# Side-chain changes in a minibinder against a short-chain dehydrogenase/reductase

The starting design is a helical minibinder of 76 residues that cannot be placed with confidence on its target, a short-chain dehydrogenase/reductase (SDR) from Pseudomonadota. The target sequence may represent just one domain of that protein.

Starting design: SEYDKAIKEVKEAYKKAFGKEPNPTILQFLFATYNFIKGDKKKLKSVLKLLKGKSDEEQVKILIKIAAKLLKEEKN

Target: MLVNNAGLLRAGGIETIDLDAWNAMLQVNLTGYMLCAQAFGRAMLARGSGAIVHVASIAARHPQTHSGAYSASKAAVAMLARQLAAEWGPRGIRSNTVCPGMIRTPLSESFYADGDIEARRSAMTASRRIGRPDDIANVVAFLASPRAGYVNGAELVVDGGLDAMLMDLVPRPGYEAGAK

This is the structural model for those sequences.
């Protein structure tokens, strides 16, 4: 089993992003995943069995503005995962992607020092909360397990329903569900 | 399992060398390097020496270069 869970983010809008920062994000987030797949894939291919889980992001599906190459790199990771499924599936290897939404981690903890931010972000999800590391870990464990034996080349969004809320941003007088 | 044992060995070696846990990105690439060197603990120590004095981002760049070089050597 391999879990690709690397990420580098260097802020910058496309108009002005530094080329070295752009290339660094692609090298870590994309090329690094490919190198890890090669490194661990040899034993899996020789055995004729294995599972790879790639941690991408909802930013792979919806652009995160002013994040340099981050969204592009995570979208490319999702495609790499599907390519590995197609190439290595006949060799007994499954390759799947997890796309986390907003997850409370040590890296993101400073965002929540402002209590208003946590409430605002929670309200954007269908589930009305920020995710926890275990919410992602449980999905990764499932995808890596024999219980996911026919899950291959899939992309699973794990974001409390944030991805499904786009049309809720469109004001529709008379259609509101209430104060929440 | 041998996977879980190898991860623990890599984490312990990094913590011994740097006094802190590796961030997840460093851990991933360091573990990939450890796999390429087939669990050779002496070579792992040599790799960790190359990372000393480097920021987390610089360490990741070095590890990617090492992994790419090791891959070429195996392909001939």
């Amino acid at each position: 089993m391999l879990v690709n869970n690397a990420g580098l983010l260097r802020a910058g809008g496309i108009e002005t992003i530094d080329l070295d920062a752009w290339n660094a994000m692609l090298q870590v987030n994309l090329t690094g995943y490919m190198l890890c797949a090669q490194a661990f894939g040899r034993a899996m291919l020789a055995r004729g069995s294995g599972a790879i889980v790639h941690v991408a992001s909802i930013a792979a599906r919806h652009p995160q503005t002013h994040s340099g190459a981050y969204s592009a790199s995570k979208a490319a990771v999702a495609m790499l995962a599907r390519q590995l499924a197609a190439e290595w599936g006949p060799r007994g290897i499954r390759s799947n992607t997890v796309c986390p939404g907003m997850i409370r981690t040590p890296l993101s903890e400073s965002f929540y020092a402002d209590g208003d931010i946590e409430a605002r972000r929670s309200a954007m999800t269908a589930s009305r909360r920020i995710g926890r590391p275990d919410d992602i870990a449980n999905v990764v464990a499932f995808l890596a397990s024999p219980r996911a034996g026919y899950v291959n080349g899939a992309e699973l969004v794990v974001d409390g329903g944030l991805d499904a809320m786009l049309m809720d941003l469109v004001p529709r007088p008379g259609y509101e569900a209430g104060a929440k | 399992s041998e996977y879980d044992k190898a991860i623990k060995e890599v984490k312990e070696a990094y913590k011994k060398a740097f006094g802190k846990e590796p961030n997840p990105t460093i851990l991933q690439f360091l573990f990939a390097t450890y796999n390429f060197i087939k669990g050779d603990k002496k070579k792992l120590k040599s790799v960790l020496k190359l990372l000393k004095g480097k920021s987390d981002e610089e360490q990741v760049k070095i590890l990617i270069k090492i992994a790419a070089k090791l891959l070429k050597e195996e392909k001939n």

All structures described here, and all gains, losses and neutral effects, are computed rather than measured. Each variant is made from the best design so far, called the template, and is compared with it.

1. With F29N, the predicted affinity of the binder for the target falls. The mutation replaces an aromatic ring in binder helix 2 with a small polar amide. Neither version has a reliable placement on the target, so no particular contact can be blamed, although the loss of nonpolar surface is a plausible cause. The template keeps F29.

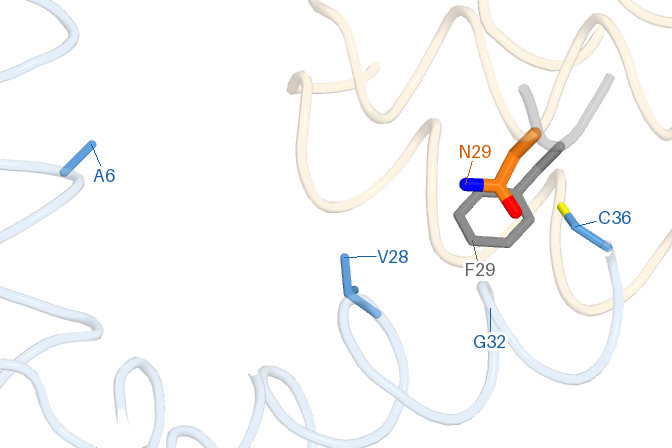
F29N is shown with target A6, V28, G32 and C36, with the old side chain in gray, the new one in orange and target residues in blue. These views use one predicted model apiece and draw its polar contacts as dashes; the text counts only contacts that most of the models share.

2. The affinity estimate for F36Y shows no real departure from the template. Tyrosine keeps the ring at this helix 2 position and adds a hydroxyl. The binding geometry is uncertain with either residue, and the mutation is not retained.

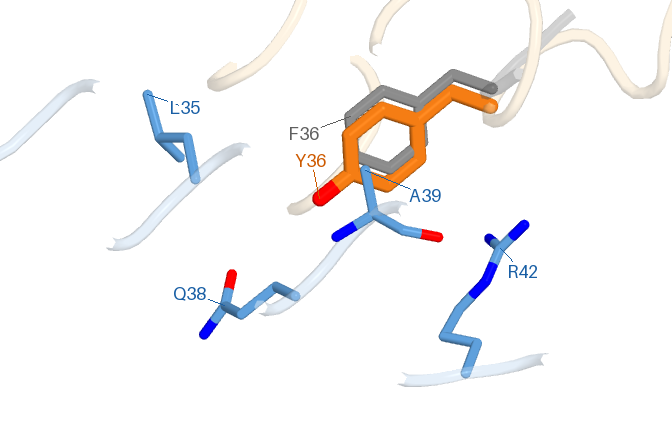
F36Y is shown with target L35, Q38, A39 and R42.

3. With F29E in place, predicted binding is weaker than for the template. Again, there is no dependable model of the contacts. A neutral amide and a charged carboxylate have now both fared worse than phenylalanine, which suggests that binder position 29 needs a hydrophobic side chain. F29 stays.

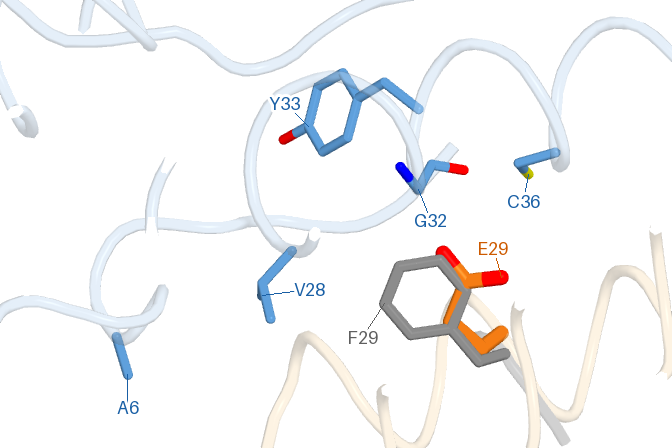
F29E is shown with target A6, V28, G32, Y33 and C36.

4. Swapped into the template, E74Q does not appreciably alter computed binding. The mutation removes a negative charge from binder helix 4 while preserving side-chain length. The glutamine only grazes target R42, and the template is too uncertainly placed for a comparison of contacts. E74 is kept.

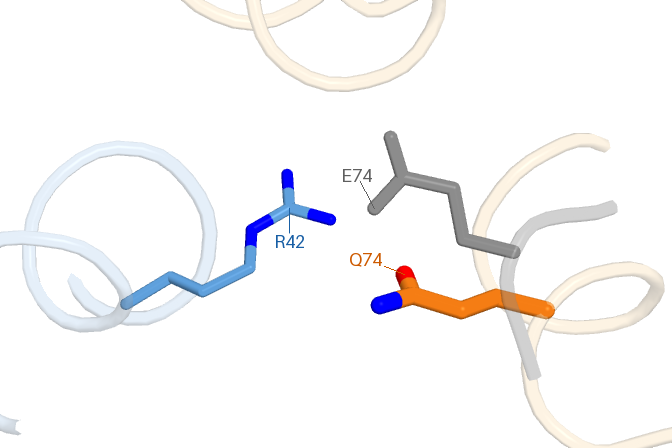
E74Q is shown with target R42.

5. The modelled grip of the F31I variant on the target neither tightens nor loosens. The isoleucine, in binder helix 2, rests against target F40. An aliphatic group is a reasonable partner for that ring, but the pairing brings no evident advantage, and the template is unchanged.

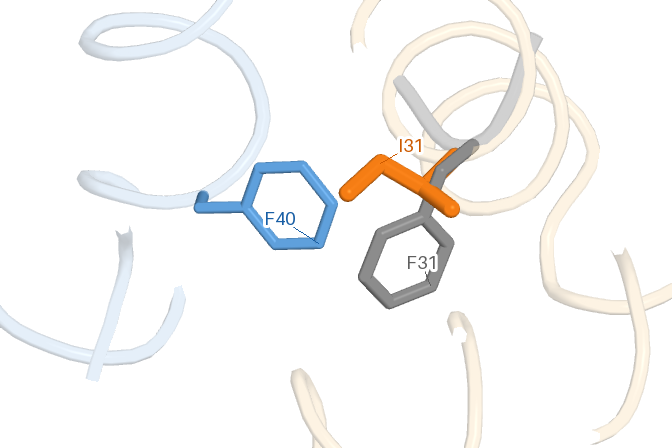
F31I is shown with target F40.

6. With Q28M, predicted affinity stays about where it was. Methionine at this helix 2 position lies against target N4, A6 and C36. It offers more nonpolar surface than glutamine but lacks the hydrogen-bonding amide, and the two effects may offset each other. The template keeps Q28.

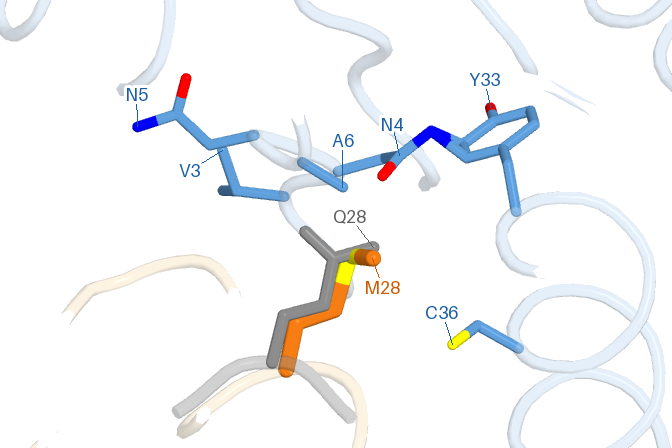
Q28M is shown with target V3, N4, N5, A6, Y33 and C36.

7. The affinity estimate for D4E+A67M improves on the template. E4, in binder helix 1, makes no persistent contact with the target in this variant, whereas M67, in helix 4, reaches target L35. A long, flexible, nonpolar side chain meeting a leucine is an appealing explanation, but the mutations arrive together and neither can be credited alone. Both are carried into the new template.

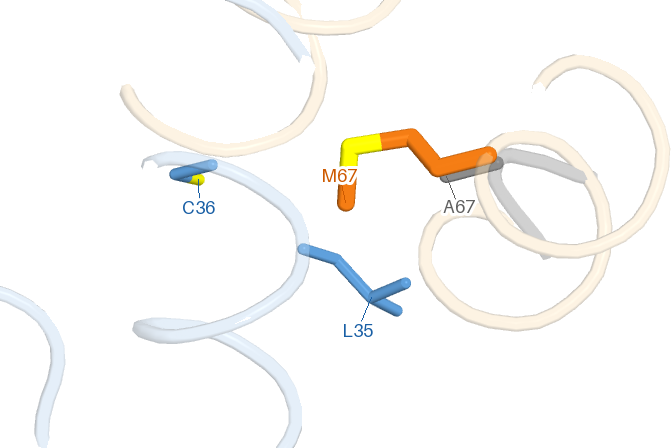
A67M is shown with target L35 and C36.

8. With F36L in place, predicted binding is much stronger than for the template. Binder residue 36 sits against target A39 both before and after, so a change of partner does not explain the large gain. Leucine may simply fit this part of the target helix more comfortably than a broad, rigid ring, a reading consistent with the neutral result for tyrosine. This variant becomes the template.

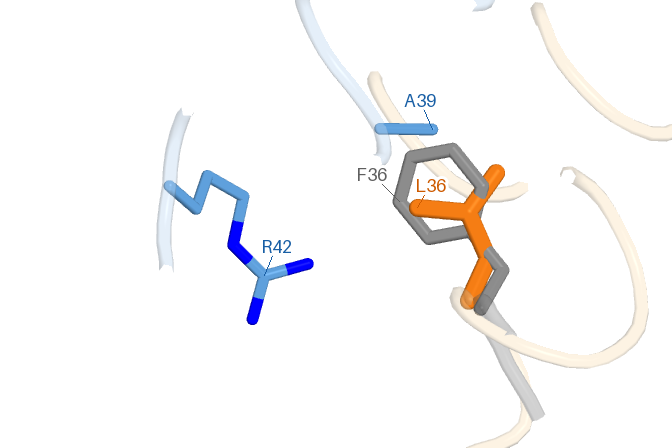
F36L is shown with target A39 and R42.

9. Introduced into the template, T25S leaves computed binding essentially unaltered. Either residue at this helix 2 position touches target A6 and forms a hydrogen bond to the backbone of target G7, so the methyl group of threonine appears dispensable. Binder M67 also picks up a contact with target C36, without apparent benefit. T25 is retained.

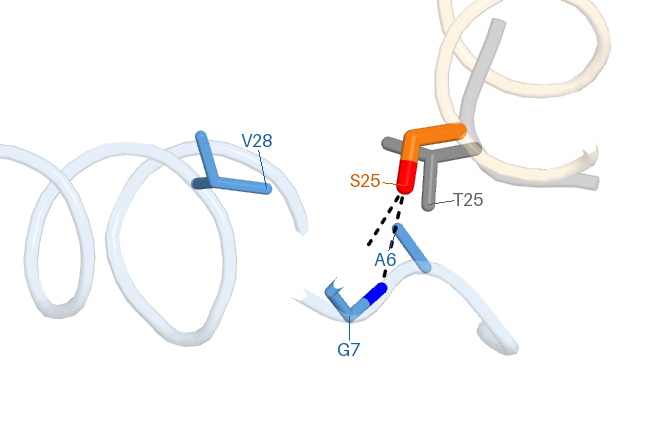
T25S is shown with target A6, G7 and V28.

10. The modelled grip of the A32L variant loosens sharply. The alanine, in binder helix 2, lies against target F40, and the leucine touches both C36 and F40. Elsewhere, the binder gains a backbone hydrogen bond between its L71 and target R42, but its Y3 loses target M1 and its F29 loses target V28. The larger side chain probably acts as a wedge where the two proteins approach closely. The template keeps A32.

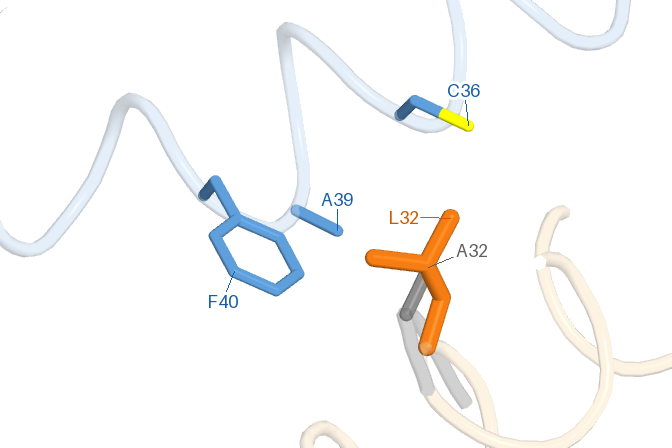
A32L is shown with target C36, A39 and F40.

11. With Q28N, predicted affinity holds roughly steady. The binder's glutamine forms hydrogen bonds to target N4 and to the backbone of N5 and A6, and also touches C36. The shorter asparagine keeps the bonds to N4 and N5 but no longer reaches A6 or C36, while binder M67 gains contact with C36. Part of this polar network can apparently be given up at little cost. Q28 stays.

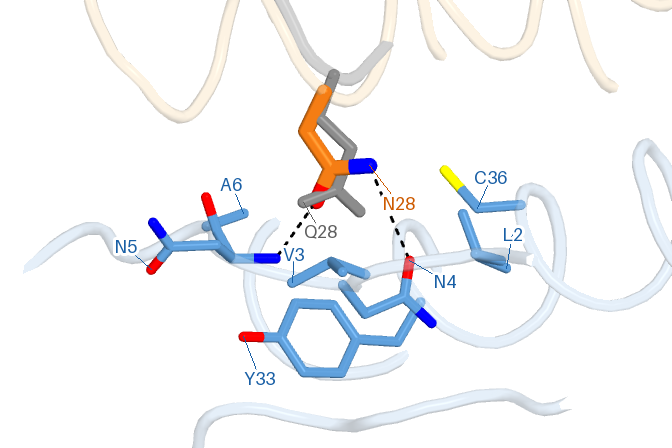
Q28N is shown with target L2, V3, N4, N5, A6, Y33 and C36.

12. The affinity estimate for E57I+L71M declines from that of the template. Both positions lie in binder helix 4. Residue 57 trades a salt bridge with target R10 for nonpolar contact with target L8, and residue 71 shifts from target L35 and Q38 to Q38 and R42. New contacts from binder Q28 to target A6 and from binder M67 to target C36 do not make up the difference. The lost charge pair, the lost leucine contact or both could be responsible, and neither mutation is kept.

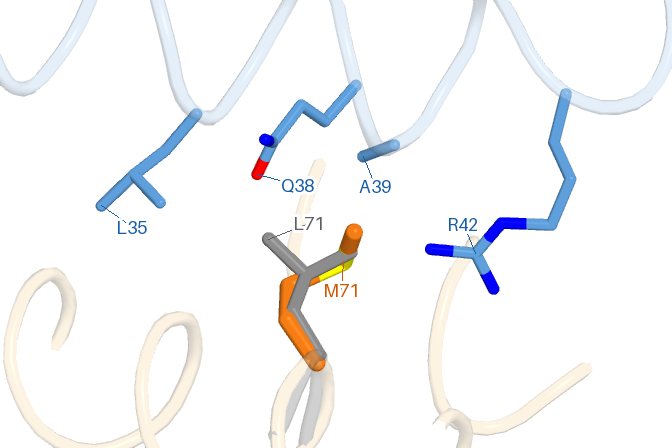
L71M is shown with target L35, Q38, A39 and R42.

13. With L71I in place, predicted binding is about the same as for the template. Isoleucine branches closer to the backbone than leucine but has the same size, and it preserves the contacts with target L35 and Q38. The site seems to accept either shape, and L71 remains.

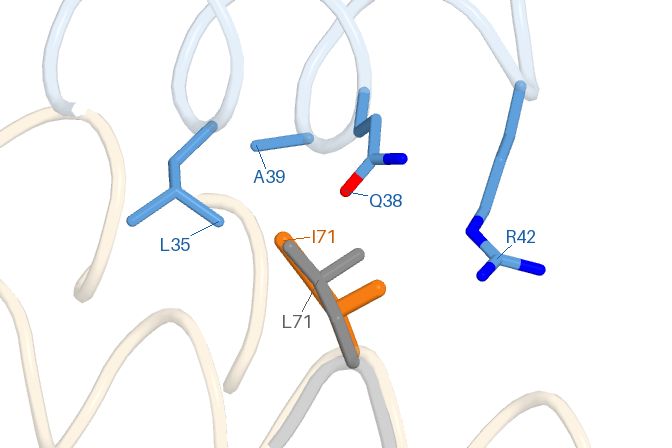
L71I is shown with target L35, Q38, A39 and R42.

14. Swapped into the template, M67Y severely impairs computed binding. Methionine lies against target L35, whereas with tyrosine the binder can no longer be placed reliably. There are thus no new contacts to inspect, but a rigid ring with a polar tip may be unable to occupy a space that suits a flexible chain. M67 is retained.

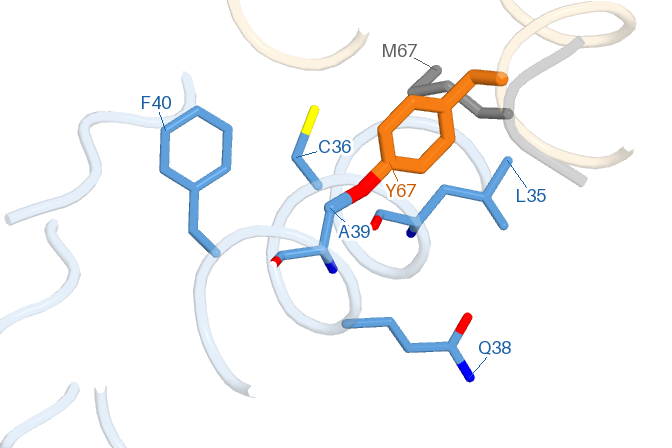
M67Y is shown with target L35, C36, Q38, A39 and F40.

15. The modelled grip of the F31A variant tightens. The phenylalanine presses against target F40, which the alanine hardly reaches. However, Y3 in binder helix 1 now meets target F40 and V3 and forms a hydrogen bond to the V3 backbone. Removing the ring appears to make room for this arrangement, something the still bulky isoleucine may not have done in an earlier template. F31A is carried forward.

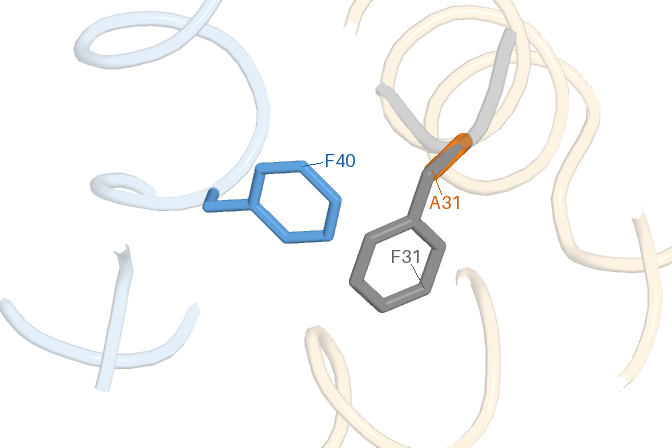
F31A is shown with target F40.

16. With E2V+P24Q, predicted affinity is largely unchanged. In binder helix 1, E2 only brushes target F40 and A43, and valine finds no lasting partner. In helix 2, glutamine makes fuller contact with target N5 than proline does. Both positions seem peripheral, although opposing effects cannot be excluded. The pair is not adopted.

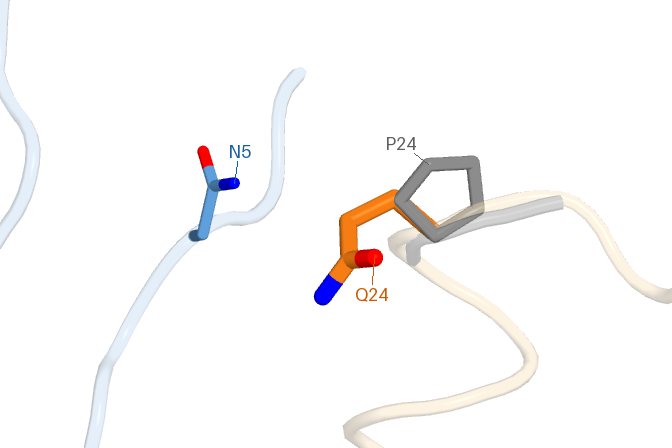
P24Q is shown with target N5.

17. The affinity estimate for A32L, now made in the template that carries F31A, drops steeply. The alanine fits against target C36 and F40, while the leucine meets target L35 and C36. In binder helix 4, L71 loses its packing against target Q38, and E74 its packing against target R42. Shrinking the neighboring residue has apparently made no room for leucine, and A32 stays.

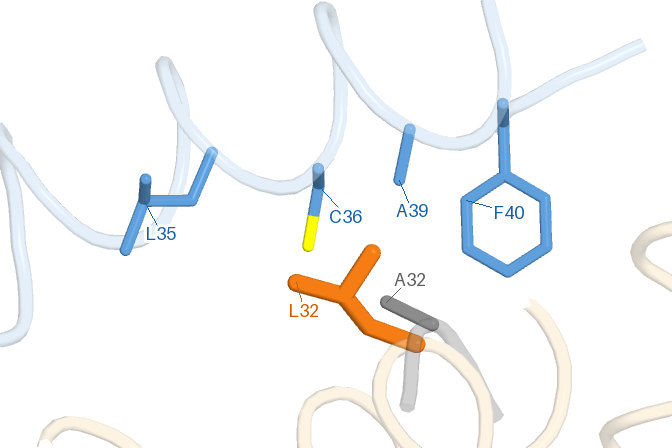
A32L is shown with target L35, C36, A39 and F40.

The best design of the series is variant 15, which carries D4E+F31A+F36L+A67M. It has a confidently modelled interface and is predicted to bind far better than the starting design.

Final design: SEYEKAIKEVKEAYKKAFGKEPNPTILQFLAATYNLIKGDKKKLKSVLKLLKGKSDEEQVKILIKIMAKLLKEEKN

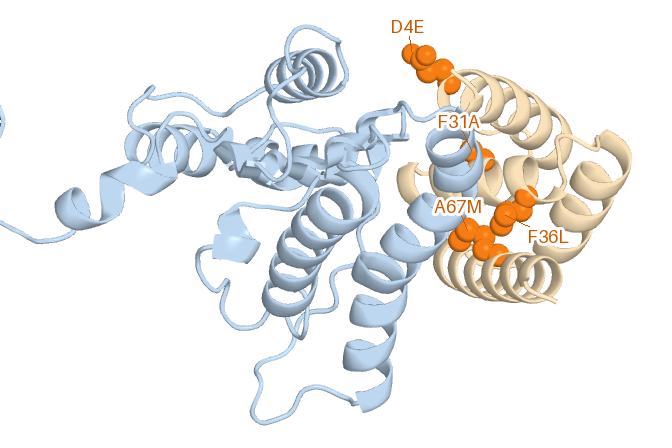
The final complex is shown with the target in pale blue, the binder in pale orange and the side chains that differ from the start as orange spheres.

The predictions favor a binder that covers the largely nonpolar target helix running through V28, G32, L35, C36, A39 and F40 with side chains of closely matched size. In binder helix 2, this means a large hydrophobic residue at 29, where phenylalanine spans target A6, V28, G32 and C36. It also means alanine at 32 and leucine in preference to an aromatic residue at 36. Alanine is favored at 31 as well, probably because it lets binder Y3 reach target V3 and F40. Nearby in helix 1, binder E4 and A6 touch target M1 and F40, respectively. Helix 4 sets V60 and I64 against target V28, and places a flexible methionine at 67 and a leucine or isoleucine at 71 against target L35.

Polar contacts border this patch in the model. Threonine or serine at binder position 25 bonds to the backbone of target G7, and an amide at 28 engages target N4 and N5, although methionine served about equally well in the starting design. Binder N35 forms hydrogen bonds with target R42, and binder E57 and E74 form salt bridges with target R10 and R42, respectively, though neither bridge is shown to be essential by itself. The changes to avoid, according to the predictions, are a polar or charged residue at binder position 29, the bulk of leucine at 32, tyrosine at 67, and the combination E57I+L71M.